A lone tryptophan marked the binding site on the target, a DUF3501 family protein from Acidobacteriota. The site spanned helices, strands and loops, and a 68-residue minibinder met it with two helices. All structures and binding outcomes described here were computed, and none was measured.

Target sequence: MNLVFDPATELARYETRQALLGRQAALRLELAEGITFQPETAESVEDQVVETLWAEGLTLETAPAEDVVEARASFAVLAPRREHGGRSVVATLFLGFPDAVRDAKLAALQRFPDQLRLELSDGSLAAPAVDRGAAGPEDRLPAVLALRFFLPDGCRIAALVSNHAVVPGRWSAPPTWDAWPS

Starting binder: MRDALRRIDEAEQKYIEFRFDNKSESYRKFYDALRNGDDLDEARKLYRELRSAARDYYSFFRRFFRNR

Predicted structure:
């Protein structure tokens, strides 16, 4: 069940993905060195599904239906969801530090994910449901977390806010975030 | 315990690398070899290495987040 290596196909795939990766980058905020806030969209979720299948030598067209369903289930935690009175969206928080300083940096960022807020157009603050996954010990912050924010109908996102002592700030929502909740 | 934590750290770093396409050395080496076109056998070797690395990173995500 392995994809036959075809250089032209792989190069075309790379070139096609560059536009998509550019759209993902246009949503991204660098909050501080090594700290990245990445909004996830239906497109970014689908890209991860496609990449997972590709790594196993499959495509959406060639994979057994069960493999596609399982790949989609794996990334459902990142997918936007329609909910009563609004919708919820996800951003992945990346805490990418060099090996030599990682433990110290992560220790200093205790509670940082829980102290992020989306400032909404009505002036209210939306707190995230933080998904830290099952990896690692409970007293150590993982380097990859999913943050789910509920957005009431009619509200737009004005900014991301942090009152954390180590990484305080307010980052105005870039115009690209108008497409994040859709 | 320390070895298990190191494996978790490595898996997380792999995931970060593959979400930002320009940070993976394996990714850059493979696509540079494809564009040059001079050594198909080297490109094929790098392709296998890249896919193996990608399997490792998506395996981490699926194990630790899917059950939510």
């Amino acid at each position: 069940m392995n994809l036959v290596f075809d250089p032209a196909t792989e190069l075309a795939r790379y070139e096609t993905r560059q536009a998509l990766l550019g759209r993902q980058a246009a949503l991204r905020l660098e909050l501080a060195e090594g700290i990245t806030f990445q909004p996830e969209t239906a497109e970014s979720v689908e890209d991860q599904v496609v990449e997972t299948l590709w790594a196993e030598g499959l495509t959406l067209e060639t994979a057994p239906a069960e493999d596609v369903v399982e790949a989609r289930a794996s990334f459902a935690v990142l997918a936007p969801r329609r909910e009563h009175g609004g919708r919820s969206v996800v951003a992945t928080l990346f805490l990418g530090f060099p090996d030599a300083v990682r433990d110290a940096k992560l220790a200093a960022l205790q509670r940082f994910p829980d102290q992020l807020r989306l400032e909404l157009s009505d002036g209210s603050l939306a707190a995230p449901a933080v998904d830290r996954g099952a990896a690692g010990p409970e007293d150590r912050l993982p380097a990859v977390l999913a943050l789910r924010f509920f957005l009431p109908d009619g509200c737009r996102i004005a900014a991301l806010v942090s009152n954390h002592a180590v990484v305080p700030g307010r980052w105005s929502a870039p115009p690209t975030w108008d497409a994040w909740p859709s | 315990m320390r070895d298990a934590l190191r494996r978790i750290d490595e898996a997380e770093q792999k995931y970060i690398e593959f979400r930002f396409d320009n940070k993976s050395e394996s990714y850059r080496k493979f696509y540079d070899a494809l564009r040059n076109g001079d050594d198909l056998d080297e490109a094929r070797k790098l392709y296998r290495e890249l896919r193996s690395a990608a399997r490792d990173y998506y395996s981490f995500f699926r194990r630790f987040f899917r059950n939510r």

Mutations were made only in the binder, each time on the best design so far, called the incumbent.

## Design 1: F30->K and R66->N

Binder F30, in helix 1, lay against target F5 and E10. R66, in the C-terminal tail, formed a salt bridge with target E70 and touched A73 and S74. The pair was predicted to be deleterious.

K30 found no lasting partner, and N66 kept only target S74. The loss of aromatic packing, of the charge pair or of both probably accounted for the decline.

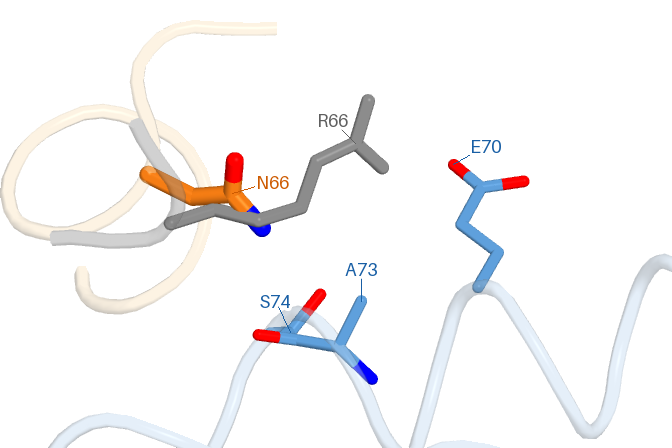
R66->N beside target E70, A73 and S74, with the old side chain gray, the new one orange and target residues blue. Each close-up shows one of several predicted models, with close polar atoms joined by dashes; the text counts only contacts that most of the models share.

## Design 2: L40->W and Y57->I

In helix 2, binder L40 contacted target F5 and P7, while Y57 only grazed target E51. These mutations were predicted to be neutral and were not kept.

W40 touched only target P7, and I57 made no steady contact. The extra bulk of tryptophan apparently found no further surface to cover.

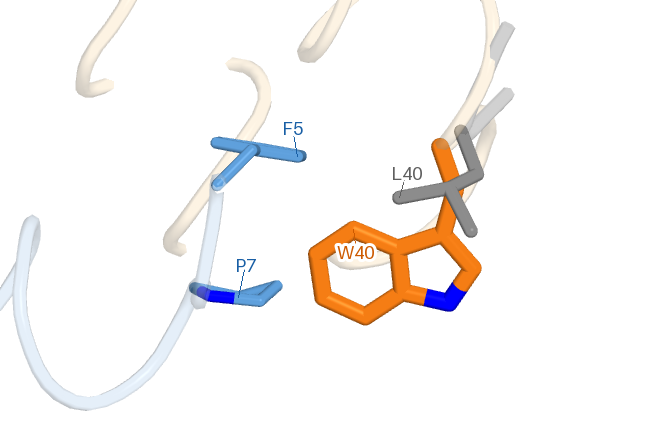
L40->W with target F5 and P7.

## Design 3: Y58->F and R66->Y

Binder Y58, in helix 2, rested on target Q48, E51, T52 and F75, and R66 paired with target E70. The predicted effect was neutral, leaving the incumbent in place.

F58 retained most of the ring's contacts, and Y66 lay along target E70, A73 and S74. Binder R62 took over the salt bridge to E70, which may have offset the lost charge.

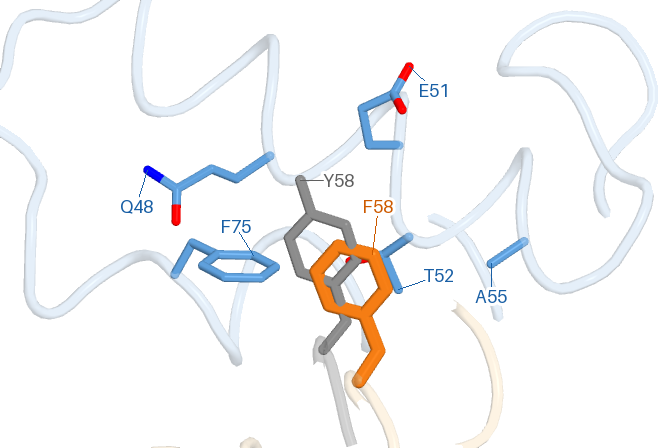
Y58->F among target Q48, E51, T52, A55 and F75.

## Design 4: R19->K and R68->L

Binder R19, in helix 1, paired with target E40, hydrogen-bonded to Q24 and touched Q48 and F94. The terminal R68 paired with target D131 and bonded to the G133 backbone. Replacing both was predicted to be deleterious.

K19 kept only target E40 and F94. L68 contacted target V77, D131 and A146 and made a backbone hydrogen bond to D131, but the salt bridge was gone. Arginine can serve several polar partners at once, and losing that reach at either site may have been costly.

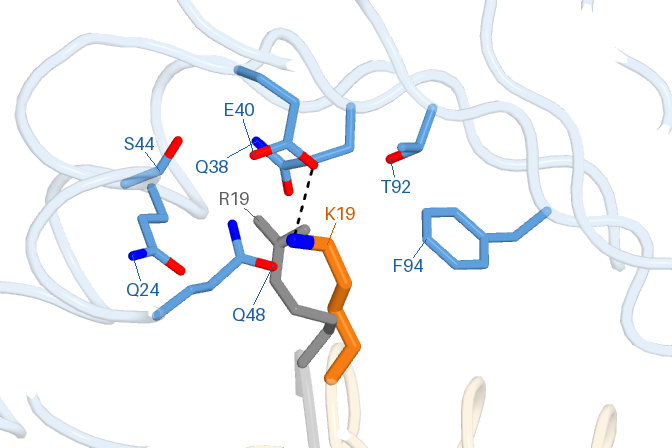
R19->K near target Q24, E40, Q48 and F94.

## Design 5: D9->T and R19->K

Binder D9, in helix 1, formed salt bridges with target R102 and R140 but sat near the like-charged D103. R19 engaged target Q24, E40, Q48 and F94. This combination was predicted to be neutral and was set aside.

T9 touched target R102 and hydrogen-bonded to R140, while K19 kept only F94. Relief of the repulsion, and a new salt bridge from binder E12 to target R140, may have balanced the losses.

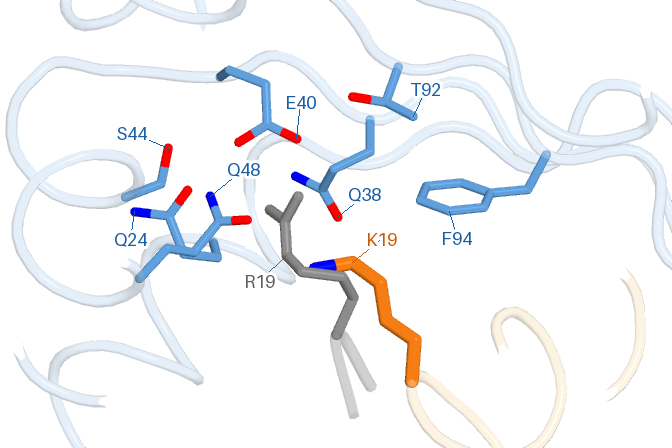
R19->K with target Q24, E40, Q48 and F94.

## Design 6: F20->L and R35->M

In helix 1, binder F20 lay on target R28, T36 and F94, and R35 made only glancing contact with target L11 and Y14. The mutations were predicted to be beneficial, and this design became the incumbent.

L20 kept all three partners, and M35 settled against target Y14. Leucine seemed sufficient for the first patch, and methionine plausibly suited the nonpolar second patch better than a charged residue. Their contributions could not be separated.

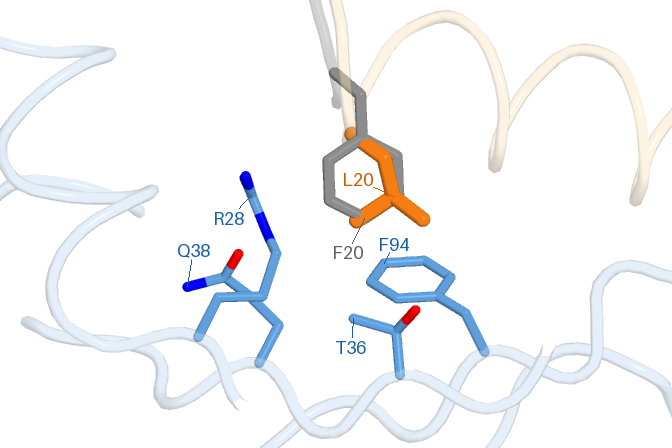
F20->L against target R28, T36, Q38 and F94.

## Design 7: Y47->Q and F60->A

In helix 2, binder Y47 contacted target F5, E10 and W54 and hydrogen-bonded to E10, while F60 leaned on target V144. The change was predicted to be deleterious.

Q47 preserved the hydrogen bond and the F5 contact but no longer reached target W54, and A60 lost its hold on the target. Hydrophobic burial by one or both rings was the likely missing element.

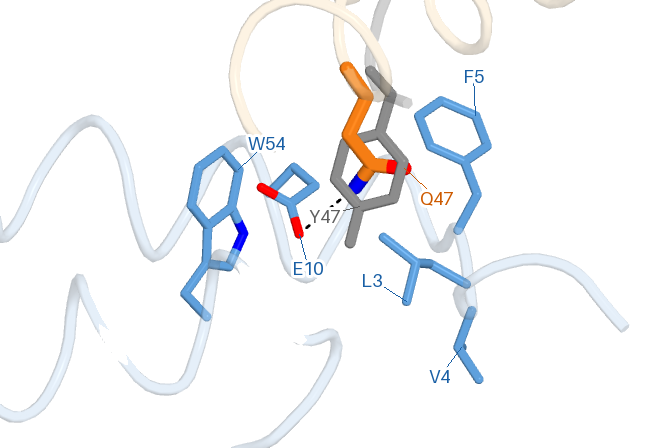
Y47->Q near target F5, E10 and W54.

## Design 8: R44->A and Y58->F

Binder R44, in helix 2, touched target F5, and Y58 sat on target Q48, E51, T52 and F75. The prediction was neutral, so design 6 remained the incumbent.

A44 still touched target F5, and F58 kept all four partners. In this setting, neither the long arginine nor the tyrosine hydroxyl appeared necessary.

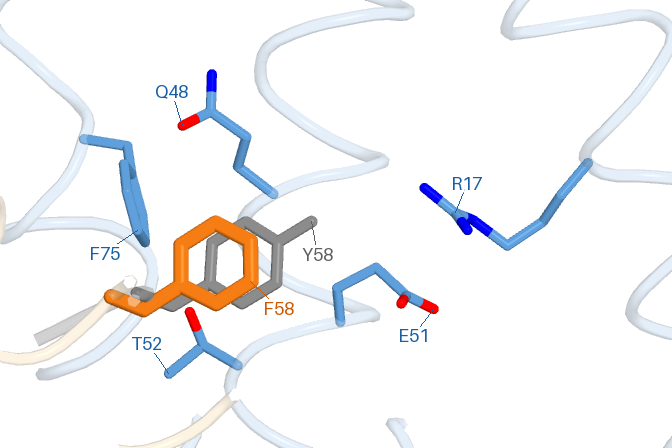
Y58->F with target Q48, E51, T52 and F75.

## Design 9: Y47->K and Y58->D

Binder Y47 spanned target F5, E10 and W54, and Y58 covered target Q48, E51, T52 and F75. Together the mutations were predicted to be deleterious.

K47 kept its three neighbors, formed a salt bridge with target E10 and bonded to the V4 backbone. D58 reached only target T52, with a hydrogen bond. Lost packing and a negative charge near target E51 made position 58 the likelier cause, although it was not isolated.

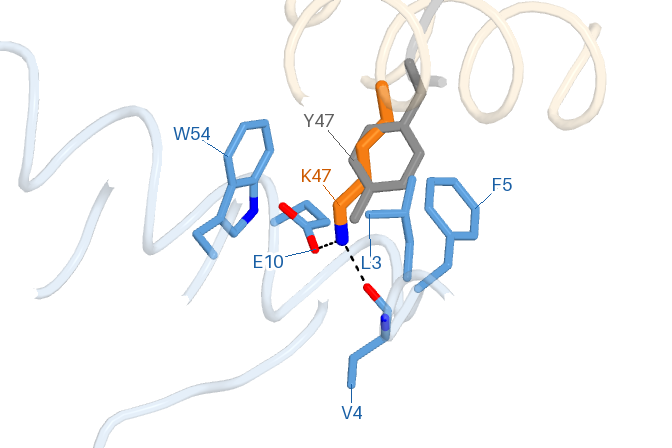
Y47->K beside target V4, F5, E10 and W54.

## Design 10: L40->R and A54->L

In the incumbent's second helix, L40 only brushed target F5 and P7, and A54 scarcely reached target W54 and A55. This pair was predicted to be beneficial, and both mutations were carried forward.

L54 lay against target W54, R40 touched target P7, and binder K23 gained a salt bridge to target E51. Leucine probably filled space beside the indole ring that alanine had left open, though R40 may also have contributed.

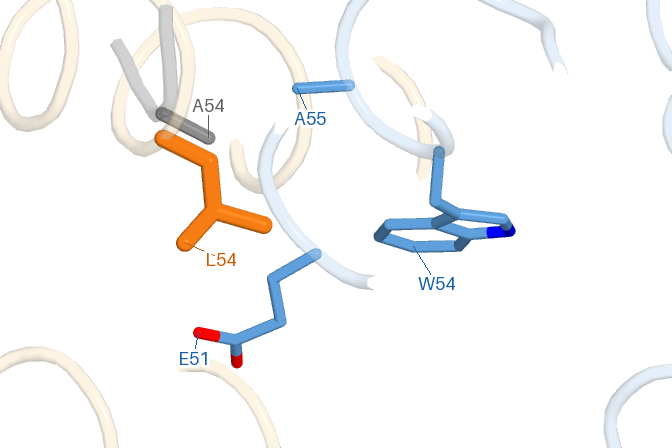
A54->L with target E51, W54 and A55.

## Design 11: R55->K and Y58->E

Binder R55, in helix 2, touched target A55 and E56 and bonded to the A55 backbone. Y58 now hydrogen-bonded to target E51 in addition to its earlier packing. The predicted effect was deleterious.

K55 kept its neighbors without the backbone bond, and E58 touched only target T52. As in design 9, an acid seemed a poor substitute for a ring between target E51 and F75, although the lost bond could also have mattered.

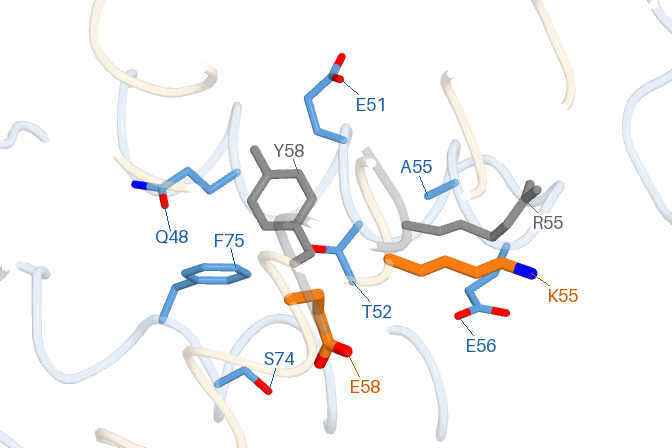
Y58->E and R55->K among target E51, T52, A55, E56 and F75.

## Design 12: L54->H and R55->V

Binder L54 contacted target W54, while R55 lay over target A55 and E56 with its backbone bond to A55. These substitutions were predicted to be deleterious.

H54 still met the tryptophan, but V55 kept only packing against target A55, and binder K23 lost its salt bridge. Histidine is more polar than leucine, and valine is short and disfavored in helices, so either could have been responsible.

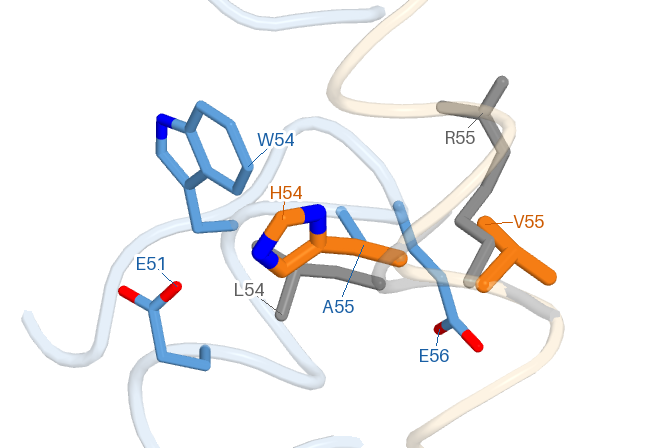
L54->H and R55->V near target E51, W54, A55 and E56.

## Design 13: Y58->F

Binder Y58 contacted target Q48, E51, T52 and F75, with a hydrogen bond to E51. Alone, the mutation was predicted to be deleterious.

F58 lost that bond and the Q48 contact. The same mutation had been part of neutral designs 3 and 8, whose incumbents lacked the bond. The hydroxyl therefore seemed to matter once it had a partner, although the accompanying mutations could have masked an earlier cost.

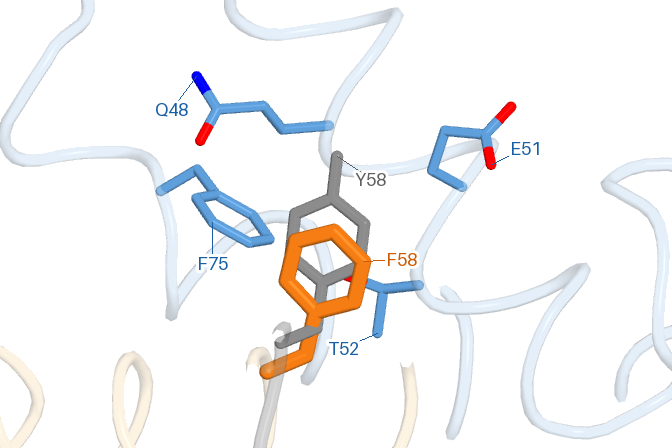
Y58->F beside target Q48, E51, T52 and F75.

## Design 14: F64->H

Near the end of helix 2, binder F64 touched target G133 and V144 and shared a backbone-to-backbone hydrogen bond with A134. Histidine was predicted to be beneficial, giving a new incumbent.

H64 kept those contacts and added hydrogen bonds to the backbone of target A134 and V144. Binder Q13 also gained a bond to the target F97 backbone. The imidazole probably helped by satisfying backbone polar groups while still packing as a flat ring.

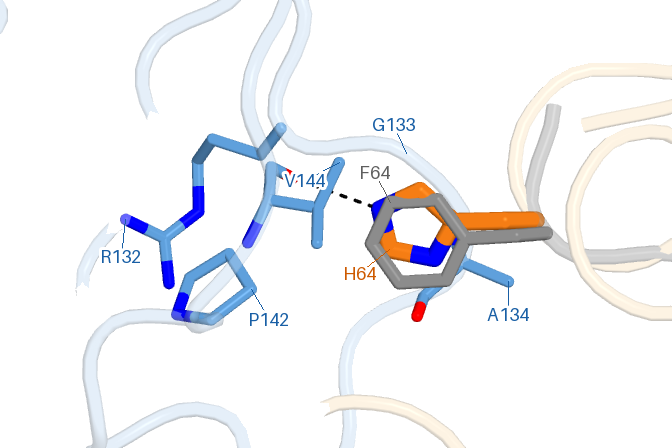
F64->H with target G133, A134 and V144.

## Design 15: L34->E and R44->V

Binder L34, in helix 1, nestled among target F5, P7, E10 and L11, and R44 touched target F5. The two mutations were predicted to be deleterious.

E34 retained only target P7, and V44 had no stable contact. Because alanine had been tolerated at position 44, the more plausible cause was an acid placed in a largely nonpolar patch beside target E10.

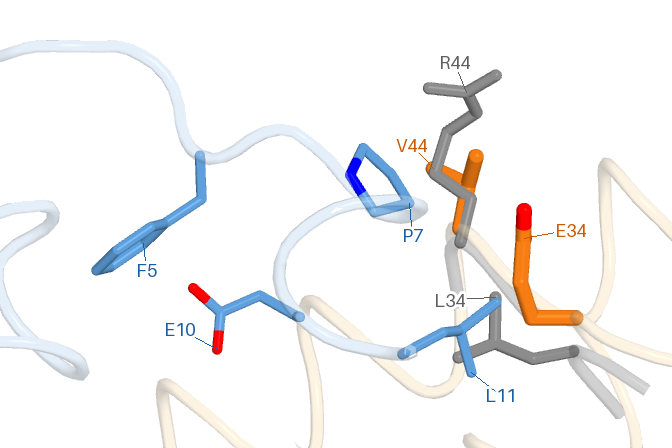
L34->E and R44->V near target F5, P7, E10 and L11.

## Design 16: L20->Q and F61->L

Binder L20 lay on target R28, T36 and F94, while F61, in helix 2, fitted against target F75, V77 and L78. This pair was predicted to be strongly deleterious.

Q20 exchanged its packing for a hydrogen bond to target T36, and L61 no longer engaged the target steadily. Giving up two separate hydrophobic anchors at once probably explained the size of the effect.

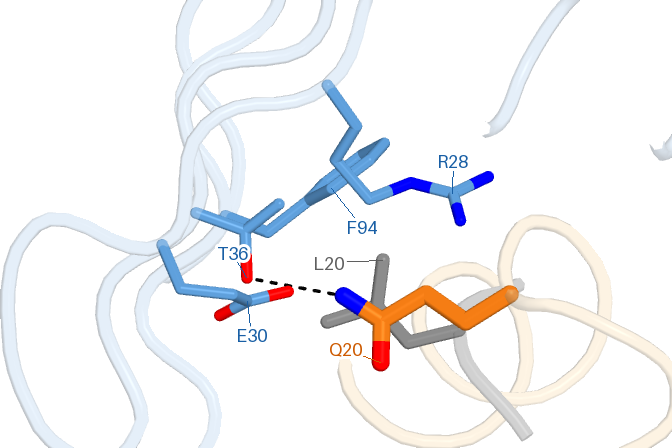
L20->Q with target R28, E30, T36 and F94.

## The final design

Design 14 was the best overall and was predicted to bind far better than the starting binder, with a confidently modelled interface. It carried F20->L, R35->M, L40->R, A54->L and F64->H.

Final binder: MRDALRRIDEAEQKYIEFRLDNKSESYRKFYDALMNGDDRDEARKLYRELRSALRDYYSFFRRHFRNR

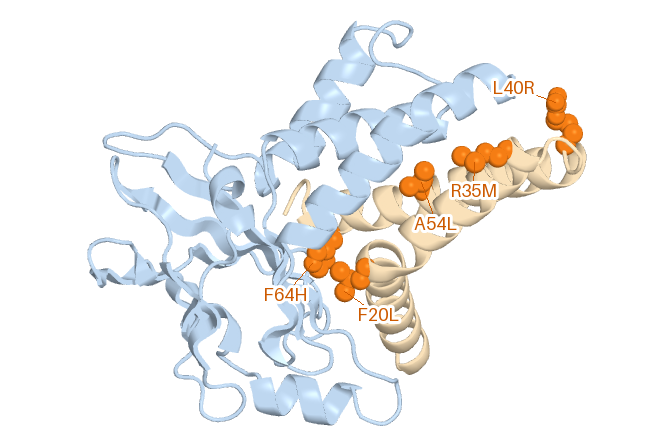
The final complex, with the target pale blue, the binder pale orange and side chains that differ from the start as orange spheres.

## What the predictions favored

The predictions favored nonpolar side chains over the target's aromatic residues. Binder F30, L34, M35 and Y47 covered the patch around target F5, L11 and Y14, and binder Y47 and L54 met target W54. Binder L20 lay on target F94, while Y58 and F61 met target F75. Most of this evidence came from paired mutations, so individual shares remained uncertain.

Single mutations supported rings that also formed hydrogen bonds: tyrosine at binder position 58 when it reached target E51, and histidine at 64 against the backbone of target A134 and V144. Binder arginines 19, 66 and 68 paired with target E40, D131 or E70, and R55 bonded to the target backbone, although replacements at 19 and 66 were tolerated in some combinations. Position 40 accepted varied side chains.

The predictions disfavored designs with acids at binder positions 34 or 58, polar replacements at 20, 30, 47 or 54, or smaller side chains at 60 or 61. New polar contacts did not rescue designs that gave up this packing.